The target was Mediator of RNA polymerase II transcription subunit 20 (mdt-20) from Caenorhabditis briggsae, part of the complex that links transcription factors to the polymerase. The site lay around its lysine-rich C-terminal helix and tail and took in neighbouring strands and loops.

Target sequence: MGVSWVFEAEQTAKSVERILEGIGAELMGQFQVDVIPYNPATPSTDYATNIVMHHSKCPQSTFSICPKTDFRVSPKAVCDRGFDLILGKLAGGLVIDNAGKIEINGNEYNIHSDWTVRVGTATQGTTVKGVVVEVEYDPTVIIVQCREMMAEFIKQVFNKYHETQPEIFKITEKPERYSTLDTMWQYLQIAAKLRKKT

The binder was an antibody Fv, which began as: VH: EVQLVQSGAEVKKPGATVKISCKVSGYTFTDYYMNWVQQAPGKGLEWMGWVDPEDGETDVAEKFQGRVTITADTSTDTAYMELSSLRSEDTAVYYCATDLYYWGSYFDYWGQGTTVTVSS VL: DIQMTQSPSSLSASVGDRVTITCKASQSISSYVDWYQQKPGKAPKLLIYAASSLQSGVPSRFSGSGSGTDFTFTISSLQPEDIATYYCQQSYSEPYTFGGGTKVEIK

In silico complex, binder last:
């Protein structure tokens, strides 16, 4: 339950994992994130695409975002596990887009107890779309307390990716408490880009 | 009301460069990709690439790599497509188009088109 | 690259006729097909997105169907203002590709 920095890696998942193992990271288990679009059943200015997401670290939660302009103005909610069933029963409202679904599956590592690093392969159906890395600093939920340290960690471990901070780190009106929904916004943005790549 | 307004028609000689502008109003420019599409005379539509106005990231279709530069200026809400080393087969109408449907890439708003004529 | 094979390349029909245009994708693209209308000298106009969803403000005589590789666009009752070239486009993956177009004329 800390601050996360999520990015796309250019290397394979195996290559990223070798880097982590080389610095003494301990394998803690598997993780999964899924990103599931629900589209309007009929054309309307009253309905928008709803992106429903799950993170295996939060097994009791369903995350929902209607992405519009930016994070601050996008309607969003954290719901219980039953939310997906409710969406499936809303006749004439939203229809699940299974083909647009992005799944991220991989392994979770711990480094010096404070750092959790998740390395996953993103797929759409049977097609590999890329490699996603989540770096979580566990001890705080305050972005300004850790964002420079996180950039230095990413630089020391990977020697790249640290120069492009997540959008969520740049929001000055953010109330400074980081939540899991902020992490899911990062996954949403990366999945949307990966979805559109060959 | 969403509007994409492109710069006017251009006549160029082979080997020259053309830069087409696409000024946006009616939505937040930095939230969505701006795409460019070529339509040669009597031909269909061909996707050229996009720019993400938020950070300047671009992708250009393989056919156009090396000759096309796609950029965005967030101070003026204007996207640009620059095509260099012009050839006669580059004579076409060029469109900017955006996709406000976050997950797909269908083009619901188009500029009016800019005709580029390449002749000696 | 995903190829979109559109047929026919042209057709002539009478006002009131049912018009059908097809697109076939070179691989499965789920429902990621969009249909555009382009009148001479104008930019394309989106009519149908996600194979079957009608864009706001588009008359109900236009419809689309299909999933996987085979897609159909239908004008239920052709009107004089429907004279145009129609294009399908796949939005599944880059590079986004268009069908060759279907020119629709009135007899």
């Amino acid at each position: 339950m800390g601050v996360s920095w999520v990015f796309e890696a250019e290397q394979t998942a195996k290559s990223v994992e070798r880097i982590l193992e080389g610095i003494g990271a301990e394998l803690m288990g598997q993780f999964q994130v899924d990103v599931i679009p629900y589209n309007p059943a009929t054309p309307s200015t009253d309905y928008a695409t709803n992106i429903v997401m799950h993170h295996s670290k939060c097994p009791q939660s369903t995350f929902s975002i209607c992405p519009k302009t930016d994070f601050r103005v996008s309607p969003k909610a954290v719901c219980d596990r039953g939310f997906d069933l409710i969406l499936g029963k809303l006749a004439g409202g939203l229809v699940i887009d299974n083909a647009g679904k992005i799944e991220i599956n991989g392994n979770e590592y711990n480094i010096h107890s404070d750092w959790t690093v998740r390395v996953g392969t993103a797929t759409q159906g049977t097609t590999v779309k890329g490699v996603v890395v989540e770096v979580e600093y566990d001890p705080t939920v305050i972005i300004v307390q850790c964002r420079e340290m996180m950039a230095e960690f990413i630089k020391q471990v990977f020697n790249k990716y640290h120069e492009t901070q997540p959008e969520i780190f740049k929001i000055t009106e953010k109330p400074e408490r980081y939540s899991t929904l902020d992490t899911m916004w990062q996954y949403l943005q990366i999945a949307a880009k990966l979805r559109k790549k060959t | 009301e969403v509007q994409l307004v492109q710069s006017g028609a251009e006549v160029k000689k082979p080997g020259a460069t053309v830069k087409i502008s696409c000024k946006v109003s009616g939505y937040t420019f930095t939230d969505y990709y701006m795409n460019w599409v070529q339509q040669a005379p009597g031909k269909g539509l061909e996707w050229m690439g996009w720019v993400d106005p938020e950070d300047g990231e671009t992708d250009v279709a393989e056919k156009f790599q090396g000759r096309v530069t796609i950029t965005a200026d967030t101070s003026t809400d204007t996207a640009y497509m620059e095509l260099s080393s012009l050839r006669s087969e580059d004579t076409a109408v060029y469109y900017c188009a955006t996709d406000l449907y976050y997950w797909g890439s269908y083009f619901d708003y188009w500029g009016q088109g800019t005709t580029v004529t390449v002749s000696s | 690259d995903i190829q979109m094979t559109q047929s026919p390349s042209s057709l002539s029909a009478s006002v009131g006729d049912r018009v059908t245009i097809t697109c076939k994708a070179s691989q499965s693209i789920s429902s990621y097909v969009d249909w555009y209308q382009q009148k001479p000298g104008k930019a394309p106009k989106l009519l149908i997105y996600a194979a079957s969803s009608l864009q706001s403000g588009v008359p109900s005589r236009f419809s689309g169907s299909g999933s996987g590789t085979d897609f159909t666009f239908t004008i239920s009752s052709l009107q004089p203002e429907d004279i145009a070239t129609y294009y399908c486009q796949q939005s599944y993956s880059e590079p986004y590709t268009f069908g060759g177009g279907t020119k629709v004329e009135i007899k």

All structures here were modelled, and every verdict on binding is a prediction drawn from those models rather than a measurement. Binder residues carry H: for the heavy chain or L: for the light, and are numbered sequentially along each chain; target residues have no prefix. Each step was made on the running best, at first the starting Fv, which could not be placed on the target with confidence.

The first step, L:S93D/L:E94T, left predicted affinity about where it had been. Both CDR-L3 residues lay beside the target's tail, with L:Asp93 grazing Lys197 and L:Thr94 grazing Lys196 and Thr198. An aspartate might be expected to pair with one of these lysines, but it formed no salt bridge. The changes were not kept.

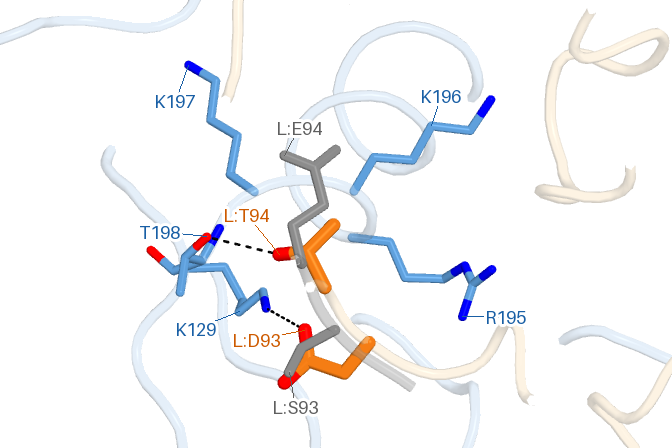
L:S93D/L:E94T beside Lys129 and Arg195 through Thr198, with old side chains in gray, new ones in orange and target residues in blue. Throughout, dashed lines are the polar contacts of just the one model drawn; the discussion ignores those that don't recur across predictions.

With H:L100E/L:E94T in the second step, predicted affinity was again essentially unchanged. Replacing a CDR-H3 leucine with an acid gave no reliable binding geometry, so there were no contacts to interpret. The starting Fv remained the running best.

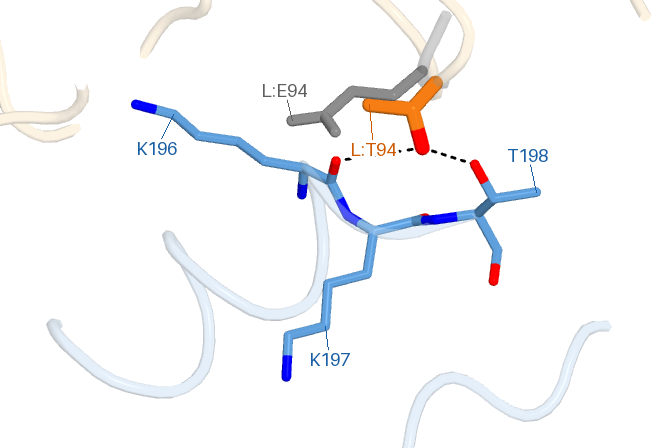
L:E94T with Lys196, Lys197 and Thr198 of the target.

The third step made H:Y101D/L:E94T, and predicted affinity rose. The Fv now had a defined position, in which L:Thr94 hydrogen-bonded to the terminal Thr198 through both backbone and side chain, while H:Asp101 in CDR-H3 only brushed Thr49 and Lys196. The threonine had brought no gain with its earlier partners, which suggests that the aspartate mattered here, perhaps by setting a small, negative side chain near a positive surface. Both changes were carried forward.

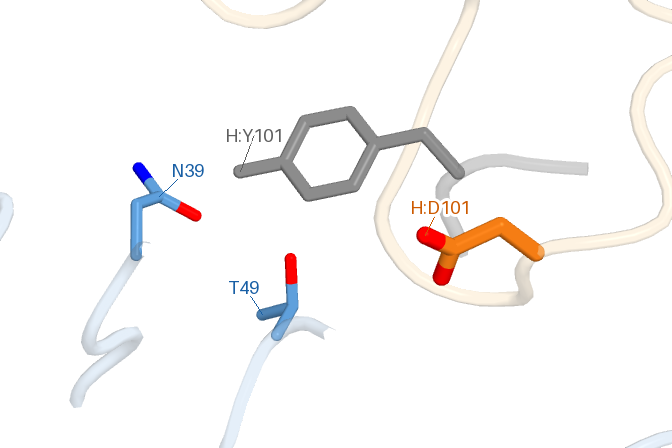
H:Y101D with Asn39 and Thr49 of the target.

In the fourth step, H:D101Y/H:S105D, predicted affinity fell. H:Ser105 had been hydrogen-bonded to Arg195, and an aspartate could in principle have paired with that arginine, but the complex no longer modelled reliably. Because the tyrosine returned at the same time, neither change could be blamed alone. Both were discarded.

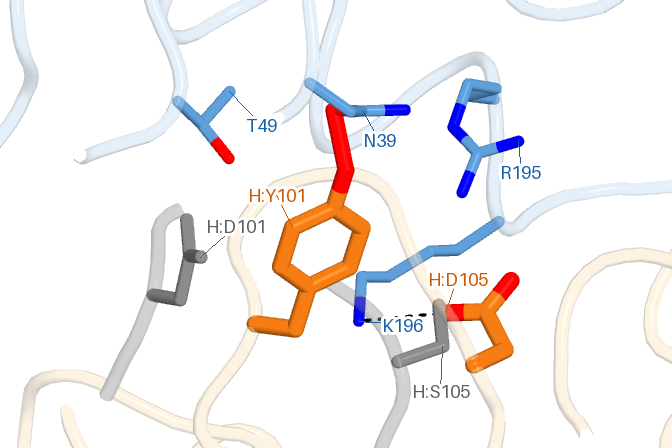
H:D101Y/H:S105D with Asn39, Thr49, Arg195 and Lys196.

The fifth step, H:N35H/H:D101Y, also brought a fall in predicted affinity and was dropped. H:Asn35 in CDR-H1 had made no lasting contact with the target, so any effect of the histidine was probably indirect. Once more the placement of the Fv became uncertain.

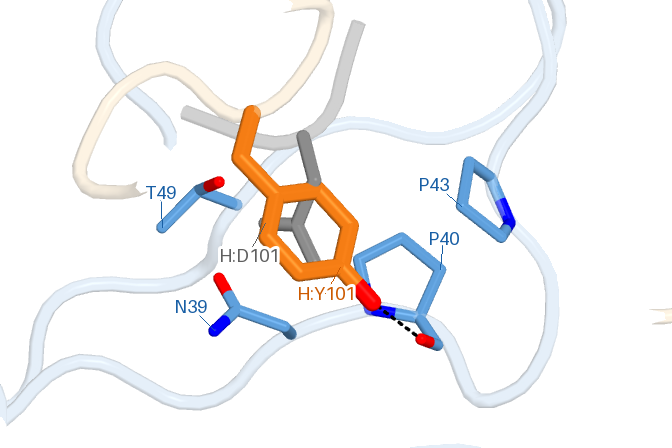
H:D101Y near Asn39, Pro40, Pro43 and Thr49, with the earlier binder laid onto the new pose.

After H:D101Y/L:S91D, the sixth step, predicted affinity fell again and the running best stood. L:Ser91 had lain at the edge of contact with Arg195, and the variant gave no dependable model. Three different pairings had now lost the pose with H:D101Y in common, suggesting that this version of the Fv relied on H:Asp101 despite its slight contacts.

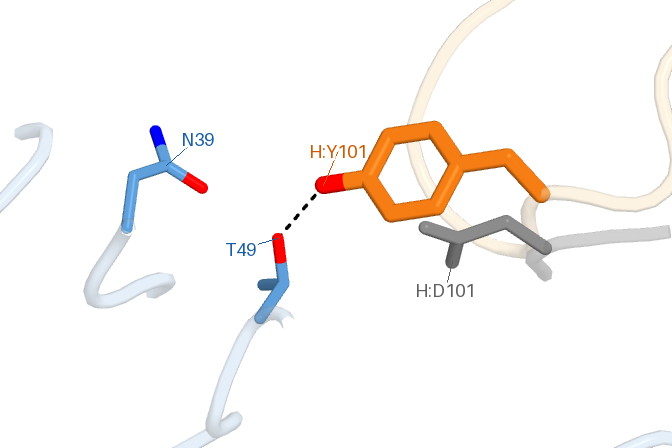
H:D101Y beside Asn39 and Thr49.

The seventh step introduced H:Y32Q/H:W103Y/L:S52V, and predicted affinity fell. H:Trp103 had rested against Val35, Pro37, Ile51, Ala191, Ala192 and Arg195, a largely nonpolar patch between the strands and the helix. The tyrosine kept those neighbours and added a hydrogen bond to the backbone of Gly100. H:Gln32 traded packing against Thr69 for a hydrogen bond to Lys196, and L:Val52 settled against Pro40, Ala41 and Thr42, which the serine had only skimmed.

Elsewhere, hydrogen bonds to Lys193 appeared, but the salt bridge from H:Asp99 to Lys196 was lost, as were light-chain contacts with Asp97 and Gly100. Those losses, or the smaller ring on the nonpolar patch, may have outweighed the gains. None of the changes was kept.

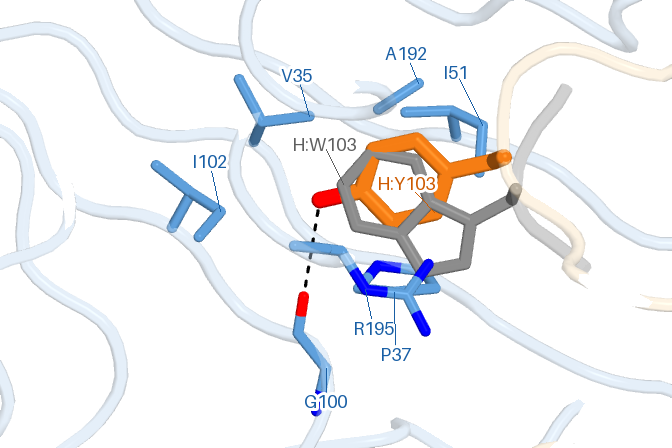
H:W103Y among Val35, Pro37, Ile51, Gly100, Ile102, Ala192 and Arg195.

At the eighth step, H:D31Y/H:E54R/H:D101Y, predicted affinity held roughly level. H:Tyr31 removed an acid from the vicinity of Glu167 and lay against Thr69 and Asp70. In CDR-H2, H:Arg54 gave up the glutamate's salt bridge to Lys193 and scarcely reached Gln189, while H:Tyr101 grazed Ala192, Lys193 and Lys196. H:Trp50 gained a hold on Lys196 as CDR-H3 lost backbone hydrogen bonds to Arg195 and Lys196. Thus H:Tyr101 could be tolerated in suitable company, although the running best stayed as it was.

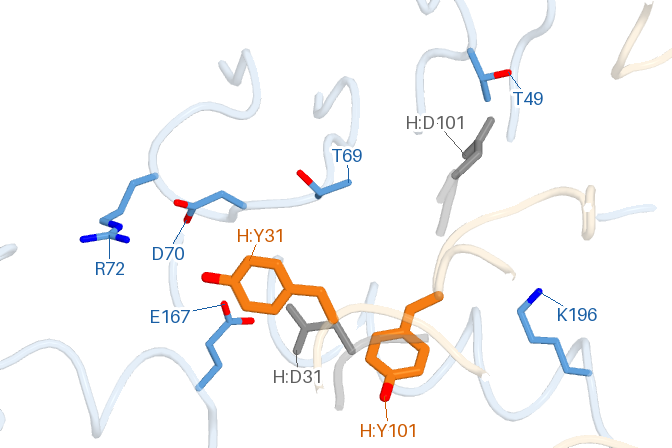
H:D31Y/H:D101Y with Thr49, Thr69, Asp70, Arg72, Glu167 and Lys196.

The ninth step, H:G104N/H:S105D, produced a slight rise in predicted affinity. H:Gly104 had bonded to Lys196 through its backbone, whereas the asparagine bonded to Thr49. H:Asp105 exchanged the serine's hydrogen bond to Arg195 for packing and a salt bridge with Lys196. H:Asp99 lost its own bridge to that lysine, so one acid had in effect replaced another, which may explain why the gain was small. L:Thr94 also gained a bond to the backbone of Thr198. This variant became the running best.

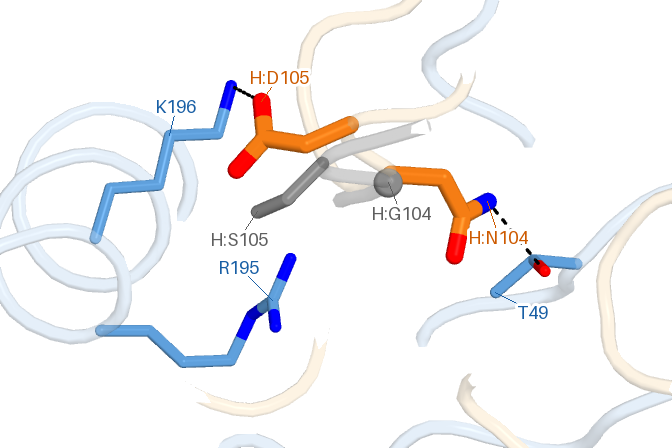
H:G104N/H:S105D with Thr49, Arg195 and Lys196.

The tenth step combined H:D52Y/H:D101E/H:Y102V/L:S30K/L:Y92T, and predicted affinity fell sharply. H:Asp52 had formed a salt bridge with Lys193, and L:Ser30 a hydrogen bond with Asp97. H:Asp101, H:Tyr102 and L:Tyr92 had rested on Lys68, Trp185 and Ala99, respectively. No credible pose survived. Removing a charge pair and two aromatic surfaces together plausibly undermined several parts of the interface, but the cost of each could not be separated. The set was rejected.

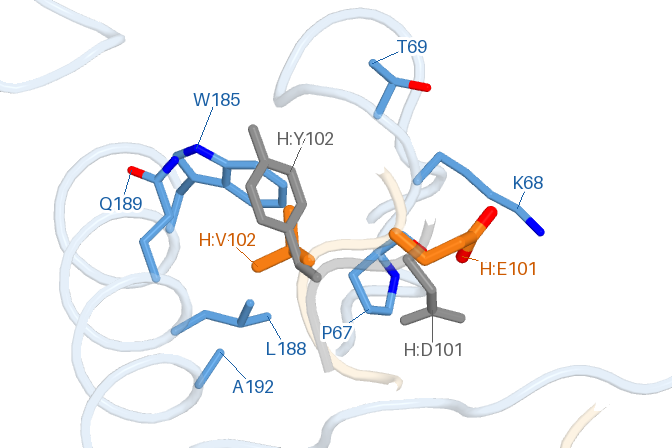
H:D101E/H:Y102V with Pro67, Lys68, Thr69, Trp185, Leu188, Gln189 and Ala192.

With H:Y102I/H:W103M/H:N104E/L:S52L/L:S53I, the eleventh step, came another large fall in predicted affinity. The changes took away the rings that had covered Trp185 and the nonpolar patch, replaced the asparagine bonded to Thr49, and enlarged two CDR-L2 serines near Pro43. The Fv lost its defined position, and the variant was set aside. Hydrophobic character alone was apparently not enough: isoleucine and methionine lack the broad faces of aromatic rings, though the other changes may have contributed.

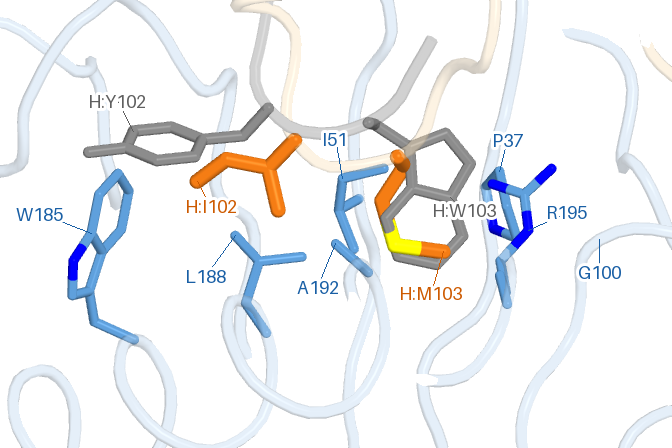
H:Y102I/H:W103M with Pro37, Ile51, Gly100, Trp185, Leu188, Ala192 and Arg195.

The twelfth step, H:D99G/H:L100R/H:N104G, made little difference to predicted affinity and was not adopted. H:Asp99 had no steady partner at this stage, nor did the glycine replacing it, and H:Arg100 only skimmed the Lys68 loop, much as the leucine had. The hydrogen bond to Thr49 and the bridge from H:Asp105 to Lys196 both disappeared, perhaps offset by new packing of H:Trp103 against Pro67 and Leu188.

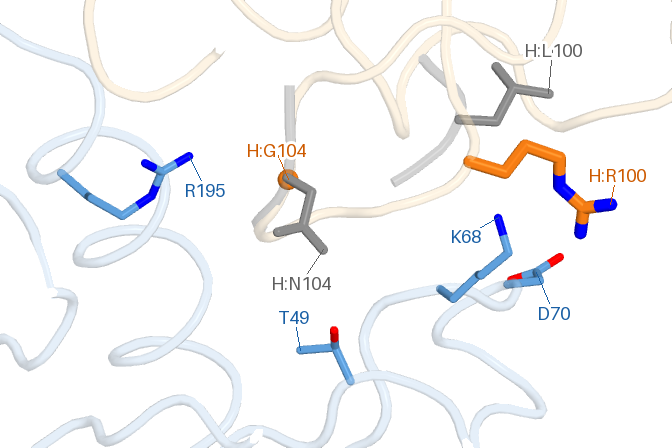
H:L100R/H:N104G with Thr49, Lys68, Asp70 and Arg195.

The thirteenth step made H:E54R/H:T98R/H:D101Y/H:N104G/L:S93E, and predicted affinity rose steeply. The new residues' own contacts did not explain it. H:Arg54 gave up a salt bridge, by then with Lys170, for glancing contact with Thr69 and Gln189. H:Tyr101 left Lys68 and just reached Ala192, and L:Glu93 just reached Thr127. H:Gly104 lost the bond to Thr49 and, like H:Arg98, had no steady partner.

Around them, however, the interface shifted. H:Asp31 gained packing and a hydrogen bond with Thr69, and H:Trp50 bonded to the backbone of Lys196, while H:Tyr102 and H:Trp103 released backbone bonds to the helix. The changes may have acted together by reseating the loops. All five were carried forward.

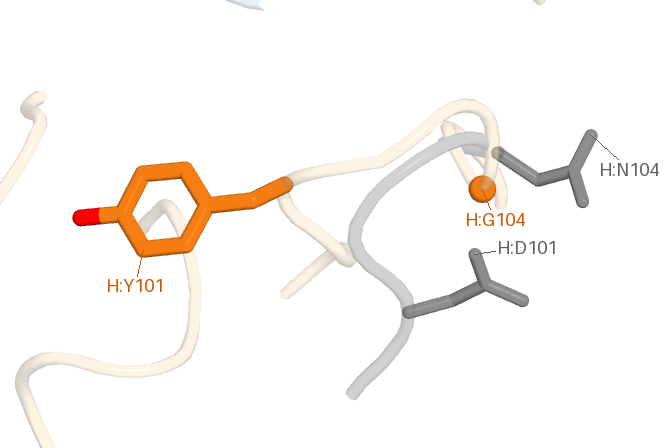
H:D101Y/H:N104G, with the earlier binder laid onto the new pose and no target residue near enough to be drawn.

In the fourteenth step, H:N35H/H:G104H/L:E93D, predicted affinity fell. L:Asp93 formed a salt bridge with Lys129, H:His104 grazed Asn39 and Thr49, and H:His35 stayed out of steady contact. Although H:Tyr102 and L:Tyr32 found new partners, the hydrogen bonds from H:Asp31 to Thr69 and from L:Tyr96 to Lys196 were lost, along with the packing of L:Tyr32 on Ala99. The new charge pair seemingly did not repay the wider disturbance, and the changes were dropped.

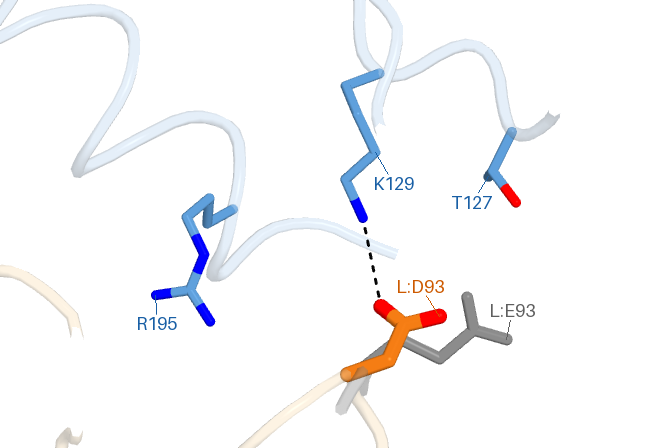
L:E93D with Thr127, Lys129 and Arg195.

The best design overall came from the thirteenth step. It differed from the start by H:E54R/H:T98R/H:S105D/L:S93E/L:E94T and had a confidently modelled interface with far higher predicted affinity.

Final sequence: VH: EVQLVQSGAEVKKPGATVKISCKVSGYTFTDYYMNWVQQAPGKGLEWMGWVDPRDGETDVAEKFQGRVTITADTSTDTAYMELSSLRSEDTAVYYCARDLYYWGDYFDYWGQGTTVTVSS VL: DIQMTQSPSSLSASVGDRVTITCKASQSISSYVDWYQQKPGKAPKLLIYAASSLQSGVPSRFSGSGSGTDFTFTISSLQPEDIATYYCQQSYETPYTFGGGTKVEIK

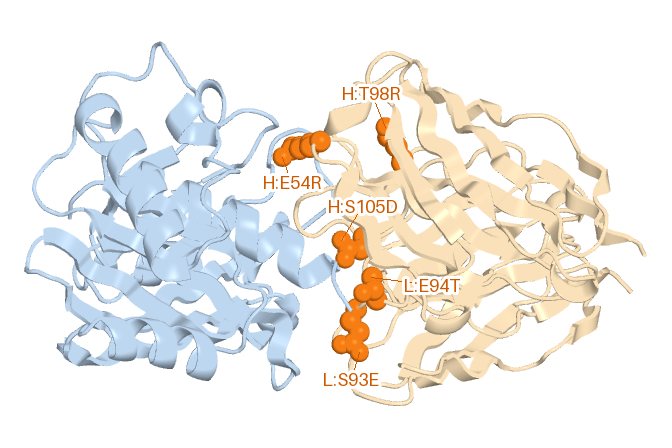
The whole final complex, with the target in pale blue, the binder in pale orange and side chains that differ from the start as orange spheres.

The predictions favored a binder that met this target with an aromatic centre flanked by acids. H:Trp103 covered the patch around Val35, Pro37, Ile51 and Leu188, with H:Tyr102 alongside on Pro67, Gln189 and Ala192. H:Asp52, H:Asp55 and H:Glu57 paired with Lys193, H:Asp99 with Lys196, and H:Asp105 with both Arg195 and Lys196, while the rings of H:Tyr33 and H:Trp50 lay against the lysines. At the rim, the favored side chains were small hydrogen-bonding ones, L:Thr94 and H:Asp59 at Thr198 and H:Asp31 at Thr69, and tyrosines, L:Tyr32 and L:Tyr92 at Ala99 and L:Tyr96 at Lys196.

The predictions disfavored sets of changes that shrank or removed the rings of H:Tyr102 and H:Trp103, and they did not reward every added acid. They also depended on context: H:Asp101 appeared to support the early interface, yet the best design had tyrosine there. A new contact was therefore best judged together with what the rest of the modelled interface gained or gave up.